# A nanobody against a bacterial DUF1937 protein

The target is a bacterial DUF1937 domain-containing protein, possibly one domain of a longer chain. All structures and binding effects here are computed, and none has been measured.

Target sequence: MKKIYLAIPYTHEDASVREFRFELANQVTAKLINEGNIVYSPISSSHPLVKYGLPGHWDYWKEFDEFFIGVCDELHVVKADGWKQSTGVQAEIKIAETLGKPVIFIDVLDGDMVGV

Starting nanobody: QVQLQESGGGLVQAGGSLRLSCAASGRTFSELAFGWYRQAPGKERELVATIEPDGGPTYADSVRGRFTIARDNAKNTVYLQMNSLNPEDTAVYYCNANLFLSSLYRLYIYWGQGTQVTVSS

Folding the sequences together gives this model.
């Protein structure tokens, strides 16, 4: 049993991409929970709340992320398209590295995403 | 290597019904989560419904109560029953399947080619 923080790139101009990333996070989270892990997925918990108005500035989310990464054993990153350029994902990786926590990657294979 | 093929689209009058099918070929149908998405001309693609391997469904607010997603593991097919159709349901409907293999730490994403649904007033 591990305590897993699950990260996925989320920010995108198209709402359909954000919705799809939310669904991917949910599916990965559910599988890991069913295998006996404790999993925190910030996208799974925050996406349904966006319609009520959430802070957009990094200072708020930095403290949020530091708390939850701090209580988890490992950071797991879904390498969906744009993960290297995602400010959120890269900040989460830095926090995990600073705290000496393993960063584990989930490779994404998409038959429609040629050359990614 | 999963292939998805949608069928059952067509022209229907407002208030009518259609049933879309998504036939999956390849391995491990019972392990897949499936989703139906739709995209109308000039609009973003939107999620319509999902179904988990255990049969747990979810629905977008715009279709809740009118659409039903179901899976038949014996036929390797996912269905979208669409009732009380209105012109705003006109779109290309896409089947999606995602497979997270935790043993390999890999997430596979599959899409069908789409099927047109047109609802006339």
């Amino acid at each position: 049993m591990k305590k897993i923080y699950l990260a996925i790139p989320y920010t995108h101009e198209d709402a359909s991409v954000r919705e799809f990333r939310f669904e991917l996070a949910n599916q990965v989270t559910a599988k890991l929970i069913n295998e006996g892990n404790i999993v925190y997925s910030p996208i799974s918990s925050s996406h349904p709340l966006v319609k009520y108005g959430l802070p957009g500035h990094w200072d708020y989310w930095k403290e949020f992320d530091e708390f939850f990464i701090g209580v988890c054993d490992e950071l797991h990153v879904v390498k969906a398209d744009g993960w290297k350029q995602s400010t959120g994902v890269q900040a989460e990786i830095k926090i995990a590295e600073t705290l000496g926590k393993p960063v584990i990657f989930i490779d994404v294979l998409d038959g429609d995403m040629v050359g990614v | 290597q999963v292939q998805l093929q949608e069928s059952g689209g067509g022209l229907v009058q407002a208030g009518g019904s259609l049933r879309l099918s998504c036939a999956a070929s390849g391995r491990t149908f019972s392990e897949l989560a499936f989703g139906w998405y739709r995209q109308a001309p000039g609009k973003e693609r939107e999620l319509v419904a999902t179904i988990e391997p255990d049969g747990g469904p979810t629905y977008a607010d715009s279709v809740r109560g009118r659409f039903t997603i179901a899976r038949d593991n014996a036929k390797n097919t996912v269905y979208l029953q669409m009732n009380s159709l209105n012109p705003e349901d006109t779109a290309v409907y896409y089947c999606n399947a995602n497979l997270f293999l935790s043993s390999l730490y890999r997430l596979y994403i599959y899409w069908g080619q789409g099927t047109q649904v047109t609802v006339s007033s």

Residues are numbered sequentially along each chain, without an antibody numbering scheme. The nanobody binds mainly through CDR3 in the starting model. Its Tyr105, Leu107 and Ile109 form backbone hydrogen bonds with the target's strand at Asp107 and Leu109. Its Phe100, Leu107 and Ile109 also cover a helical face bearing the target's Phe20, Leu24, Val28 and Leu32, while framework residues Tyr37 and Trp111 meet that same Phe20.

Each variant carries one nanobody mutation and is compared with the working design, the best so far.

## 1. Arg106 to Asn

In our computational screen, Arg106 to Asn is predicted to leave binding unchanged. Both side chains lie against the target's Leu109, so this CDR3 contact apparently does not require arginine's length or charge.

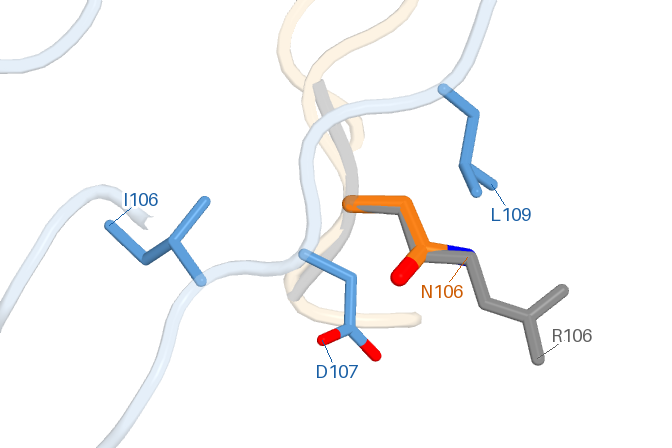
Arg106 to Asn beside target Asp107 and Leu109, with the old side chain gray, the new one orange and target residues blue. The close-ups each come from a single predicted structure, whose polar contacts are dashed; the text follows the consensus of the predictions, so the two can differ.

## 2. Leu32 to Met

Leu32 to Met, in CDR1, probably binds more tightly in the model and becomes the working design. Neither side chain touches the target consistently. Elsewhere, the binder's Asn96 gains contact with target Phe20, its Glu52 approaches target Glu23, and its Leu107 leaves target Val28. These mixed changes do not explain the gain.

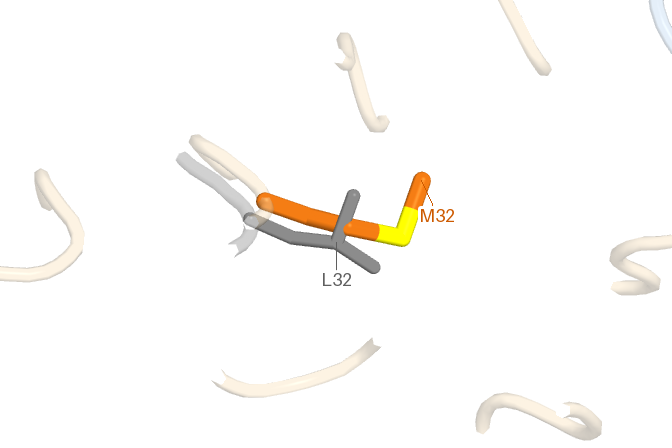
Binder Leu32 to Met, with no target residue close enough to draw.

## 3. Ile109 to Thr

The Ile109 to Thr variant gives predicted affinity parity. The smaller CDR3 side chain loses the target's Leu24 and Val108 but still meets Phe20. The backbone bond to target Leu109 persists and one to Gly111 appears, perhaps offsetting the lost packing.

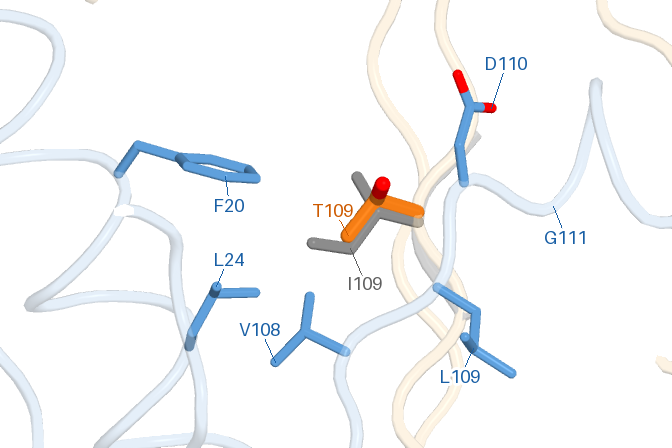
Ile109 to Thr among target Phe20, Leu24, Val108 and Leu109.

## 4. Leu107 to Glu

Leu107 to Glu is predicted to weaken binding sharply. Leucine rests against the target's Leu24 and Val108 while its backbone pairs with the strand. With glutamate, no reliable binding arrangement emerges, plausibly because burying a charge among nonpolar residues is costly.

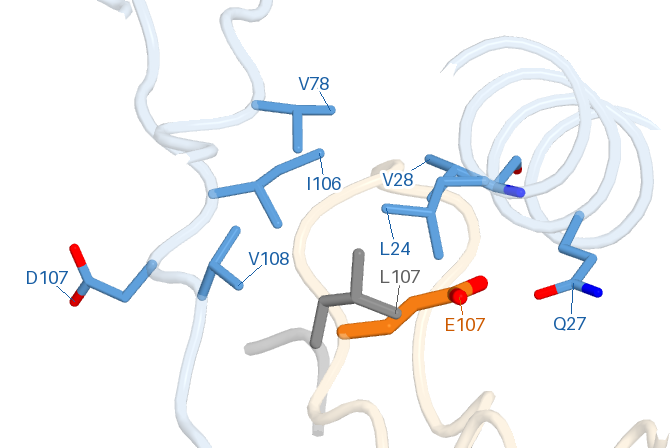
Leu107 to Glu, overlaid on the working design's pose near target Leu24, Val28 and Val108.

## 5. Thr58 to Gly

Thr58 to Gly is probably indistinguishable from the working design in modelled binding. This CDR2 position makes no lasting target contact with either residue.

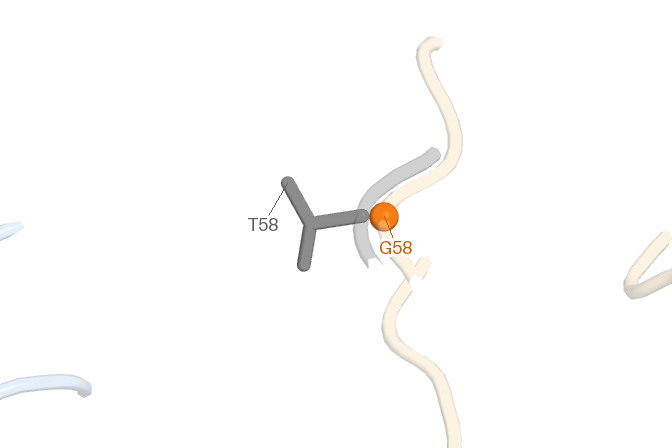
Thr58 to Gly, with no target residue close enough to draw.

## 6. Thr50 to Asn

For Thr50 to Asn, computed affinity stays level. Threonine, in CDR2, only grazes the target's Glu23, whereas asparagine hydrogen-bonds to it. The new bond may do little more than replace bonds to water.

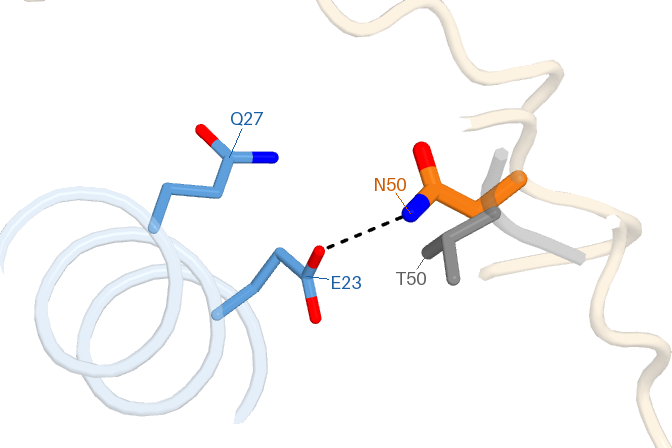
Thr50 to Asn near target Glu23 and Gln27.

## 7. Phe100 to Ser

Phe100 to Ser is predicted to weaken binding greatly. The CDR3 ring spans the target's Val28, Lys31, Leu32 and Ile106. Serine makes only a backbone hydrogen bond to Lys31, and the nanobody settles differently, shedding other contacts. The ring appears to be a hydrophobic anchor.

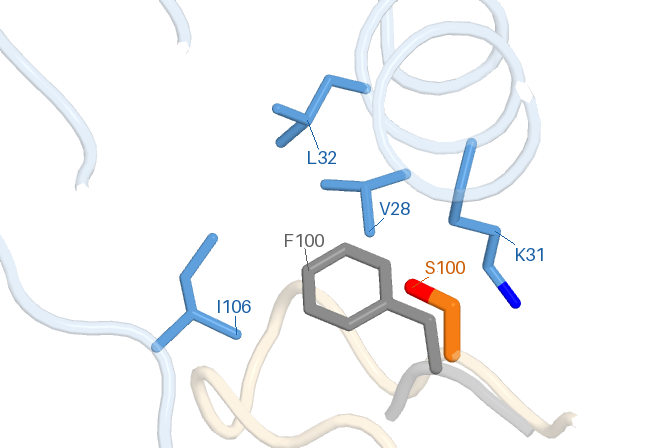
Phe100 to Ser beside target Val28, Lys31, Leu32 and Ile106.

## 8. Leu107 to Arg

Leu107 to Arg is probably far looser than the working design, with no dependable model of the complex. Since both charges fare badly in place of leucine, the likely cause is the nonpolar setting around the target's Leu24 and Val108.

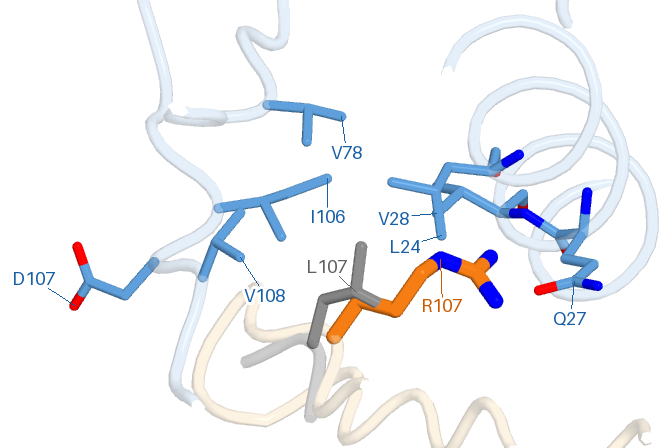
Leu107 to Arg, overlaid on the working design's pose near target Leu24, Val28 and Val108.

## 9. Leu107 to Phe

Leu107 to Phe brings a predicted affinity loss, milder than with the charged residues. The backbone bonds survive, but the ring trades the target's Val108 for Gln27, Val28 and Lys31. The nanobody moves, and its Tyr37 leaves target Phe20 for Glu23 and Gln27. Shape seems to matter here alongside hydrophobicity.

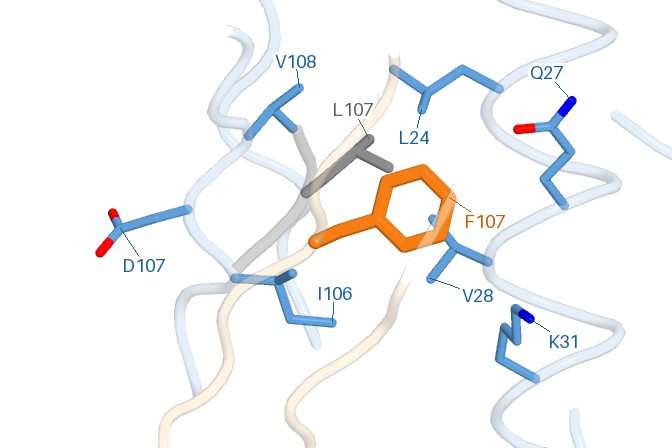
Leu107 to Phe among target Leu24, Gln27, Val28, Lys31 and Val108.

## 10. Ile109 to Asn

Ile109 to Asn is predicted to weaken binding substantially. Asparagine hydrogen-bonds to the target's Asp110 and keeps backbone pairing, but loses Phe20, Leu24 and Val108 as the binder repositions. Threonine retains the Phe20 contact, which suggests that some nonpolar surface is needed here.

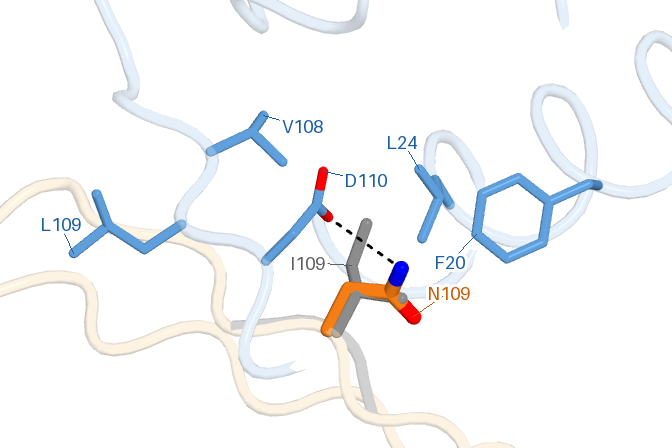
Ile109 to Asn near target Phe20, Leu24, Val108 and Asp110.

## 11. Arg106 to Lys

Arg106 to Lys is expected to bind more tightly and joins Met32 in the working design. Lysine keeps the contact with target Leu109 and adds a salt bridge to target Asp107. Neither arginine nor asparagine makes that bridge, so the benefit probably comes from where the charge is placed.

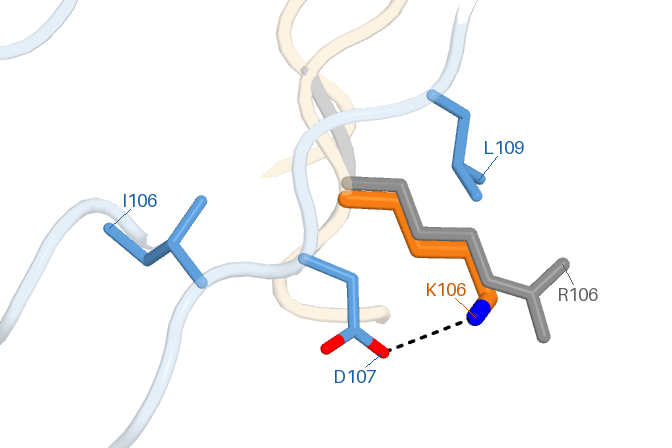
Arg106 to Lys beside target Asp107 and Leu109.

## 12. Ala33 to Leu

The Ala33 to Leu variant shows predicted parity. Both CDR1 side chains touch the target's Gln27, so the extra bulk finds no new partner, and the binder's Leu107 loses contact with target Leu24.

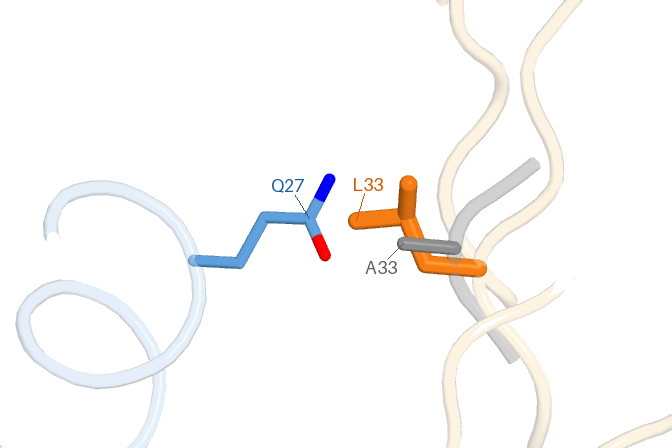
Ala33 to Leu beside target Gln27.

## 13. Thr50 to Gly

Thr50 to Gly is predicted to weaken binding. Only a marginal contact with target Glu23 disappears, which hardly explains the loss. Since asparagine is tolerated, having a side chain here may help support CDR2.

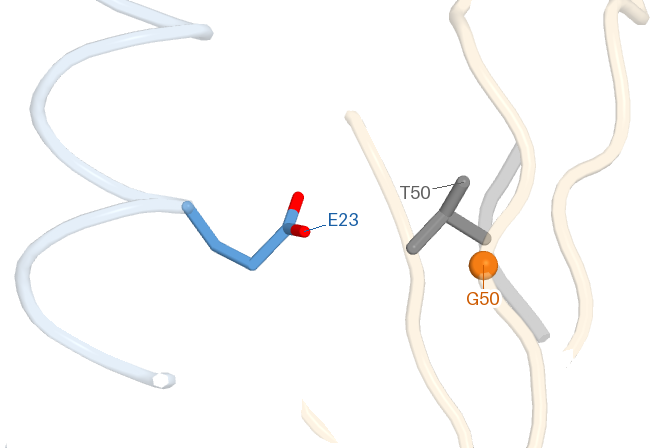
Thr50 to Gly near target Glu23.

## 14. Leu107 to Ile

Leu107 to Ile probably matches the working design in modelled affinity. Isoleucine keeps the backbone bonds and the contacts with target Leu24 and Val28, adding Val78, Ile106 and Val108, while the binder's Ile109 loses target Leu24. Either medium-sized aliphatic residue seems to fit, so leucine stays.

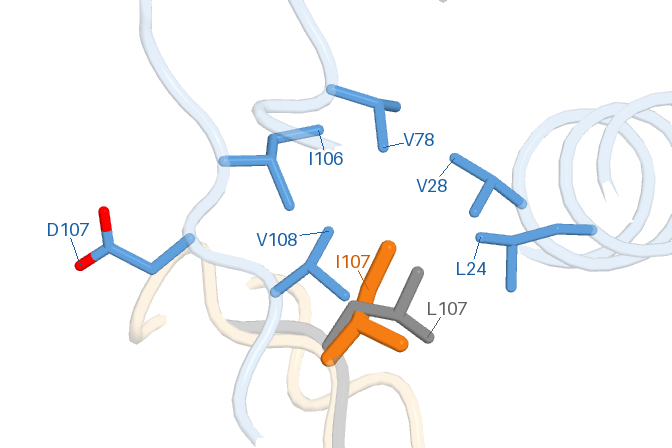
Leu107 to Ile among target Leu24, Val28, Val78, Ile106 and Val108.

## 15. Glu52 to Ala

Glu52 to Ala yields a predicted affinity gain and enters the working design alongside Met32 and Lys106. The CDR2 glutamate sits near the target's Glu23, whereas alanine makes no regular contact. Relief of repulsion between two negative charges is the likely explanation.

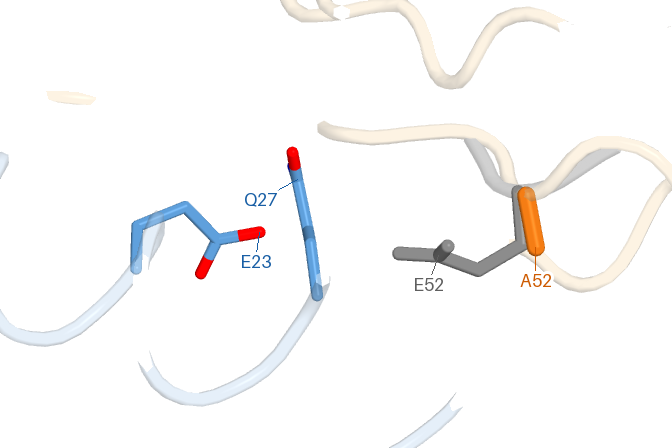
Glu52 to Ala near target Glu23 and Gln27.

## 16. Tyr108 to Ser

Tyr108 to Ser is predicted to weaken binding. The CDR3 ring lies against the target's Leu109, which serine scarcely reaches. Framework contacts also rearrange, but uncovering this leucine is the most direct candidate for the loss.

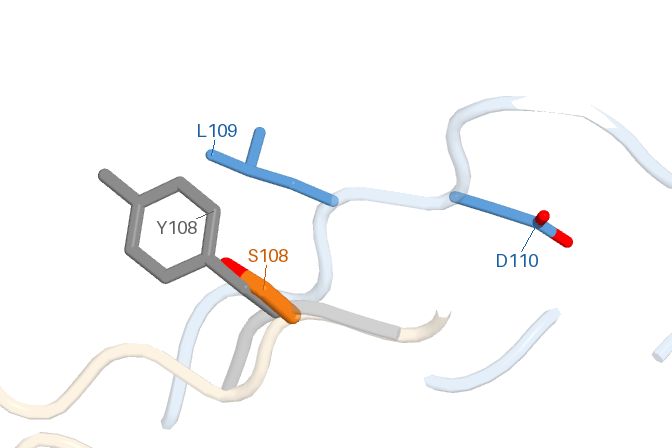
Tyr108 to Ser beside target Leu109 and Asp110.

## 17. Leu101 to Met

Leu101 to Met probably makes no difference to modelled binding. Leucine only brushes the target's Lys31 and methionine has no persistent contact, so this CDR3 side chain seems to contribute little directly.

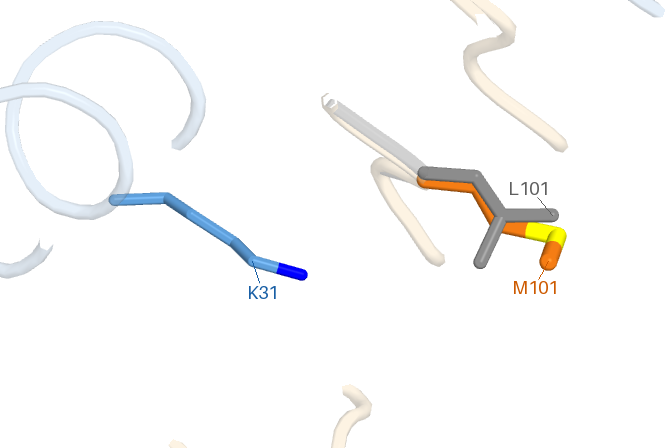
Leu101 to Met near target Lys31.

## 18. Leu101 to Asp

Leu101 to Asp gives a predicted affinity loss. Aspartate forms no salt bridge with the nearby target Lys31, and the binder's Phe100 loses its backbone bond to that lysine. Because methionine is tolerated without touching the target, aspartate may act by disturbing the loop.

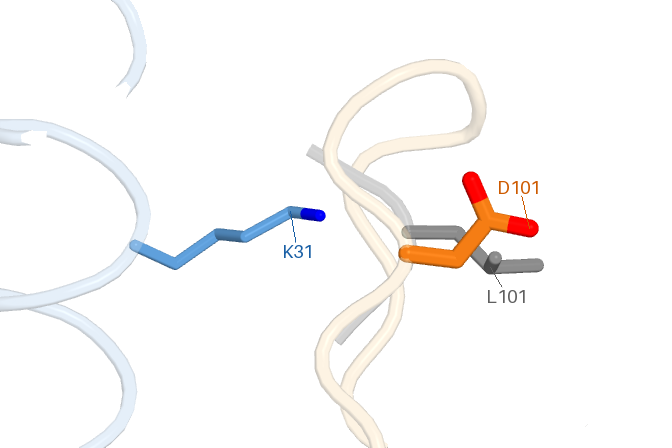
Leu101 to Asp near target Lys31.

## 19. Tyr105 to Gln

Tyr105 to Gln is predicted to leave binding unchanged. Glutamine gives up the target's Ile106 but keeps Ile104 and the backbone bond to Asp107. A new hydrogen bond to the backbone of target Phe105 may compensate, and the working design keeps tyrosine.

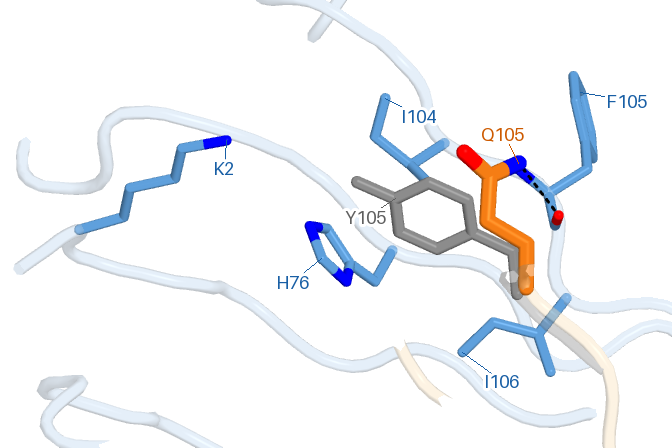
Tyr105 to Gln near target Ile104, Phe105 and Ile106.

## The final design and what this target wants

The best design combines Leu32 to Met, Arg106 to Lys and Glu52 to Ala. It is predicted to bind far better than the start, with a confidently modelled interface.

Final nanobody: QVQLQESGGGLVQAGGSLRLSCAASGRTFSEMAFGWYRQAPGKERELVATIAPDGGPTYADSVRGRFTIARDNAKNTVYLQMNSLNPEDTAVYYCNANLFLSSLYKLYIYWGQGTQVTVSS

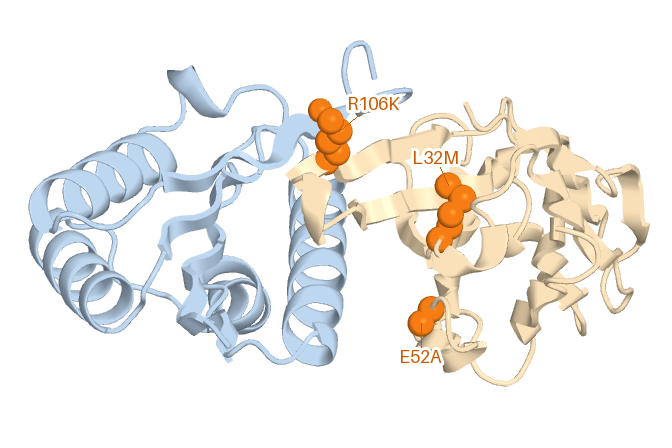
The final complex, with the target pale blue, the binder pale orange and the side chains that differ from the start as orange spheres.

The predictions favor a CDR3 that pairs with the target's strand at Asp107 and Leu109 while covering the neighboring hydrophobic helix face. On the binder, that means a large nonpolar group such as phenylalanine at 100, leucine or isoleucine at 107, and isoleucine or threonine at 109 to meet target Phe20. Binder Tyr108 is worth keeping against target Leu109, and Lys106 is favored for reaching target Asp107. Alanine suits binder position 52, near target Glu23, and methionine is preferred at 32 for reasons the contacts leave unclear.

On the binder, the predictions argue against charge or an aromatic ring at 107, serine at 100 or 108, asparagine at 109, aspartate at 101, glycine at 50 and glutamate at 52. Positions 33, 58 and 105 tolerate the single substitution tried at each. Added hydrogen bonds alone bring no predicted gain, so preserving the hydrophobic anchors comes first, followed by tuning the charges around them.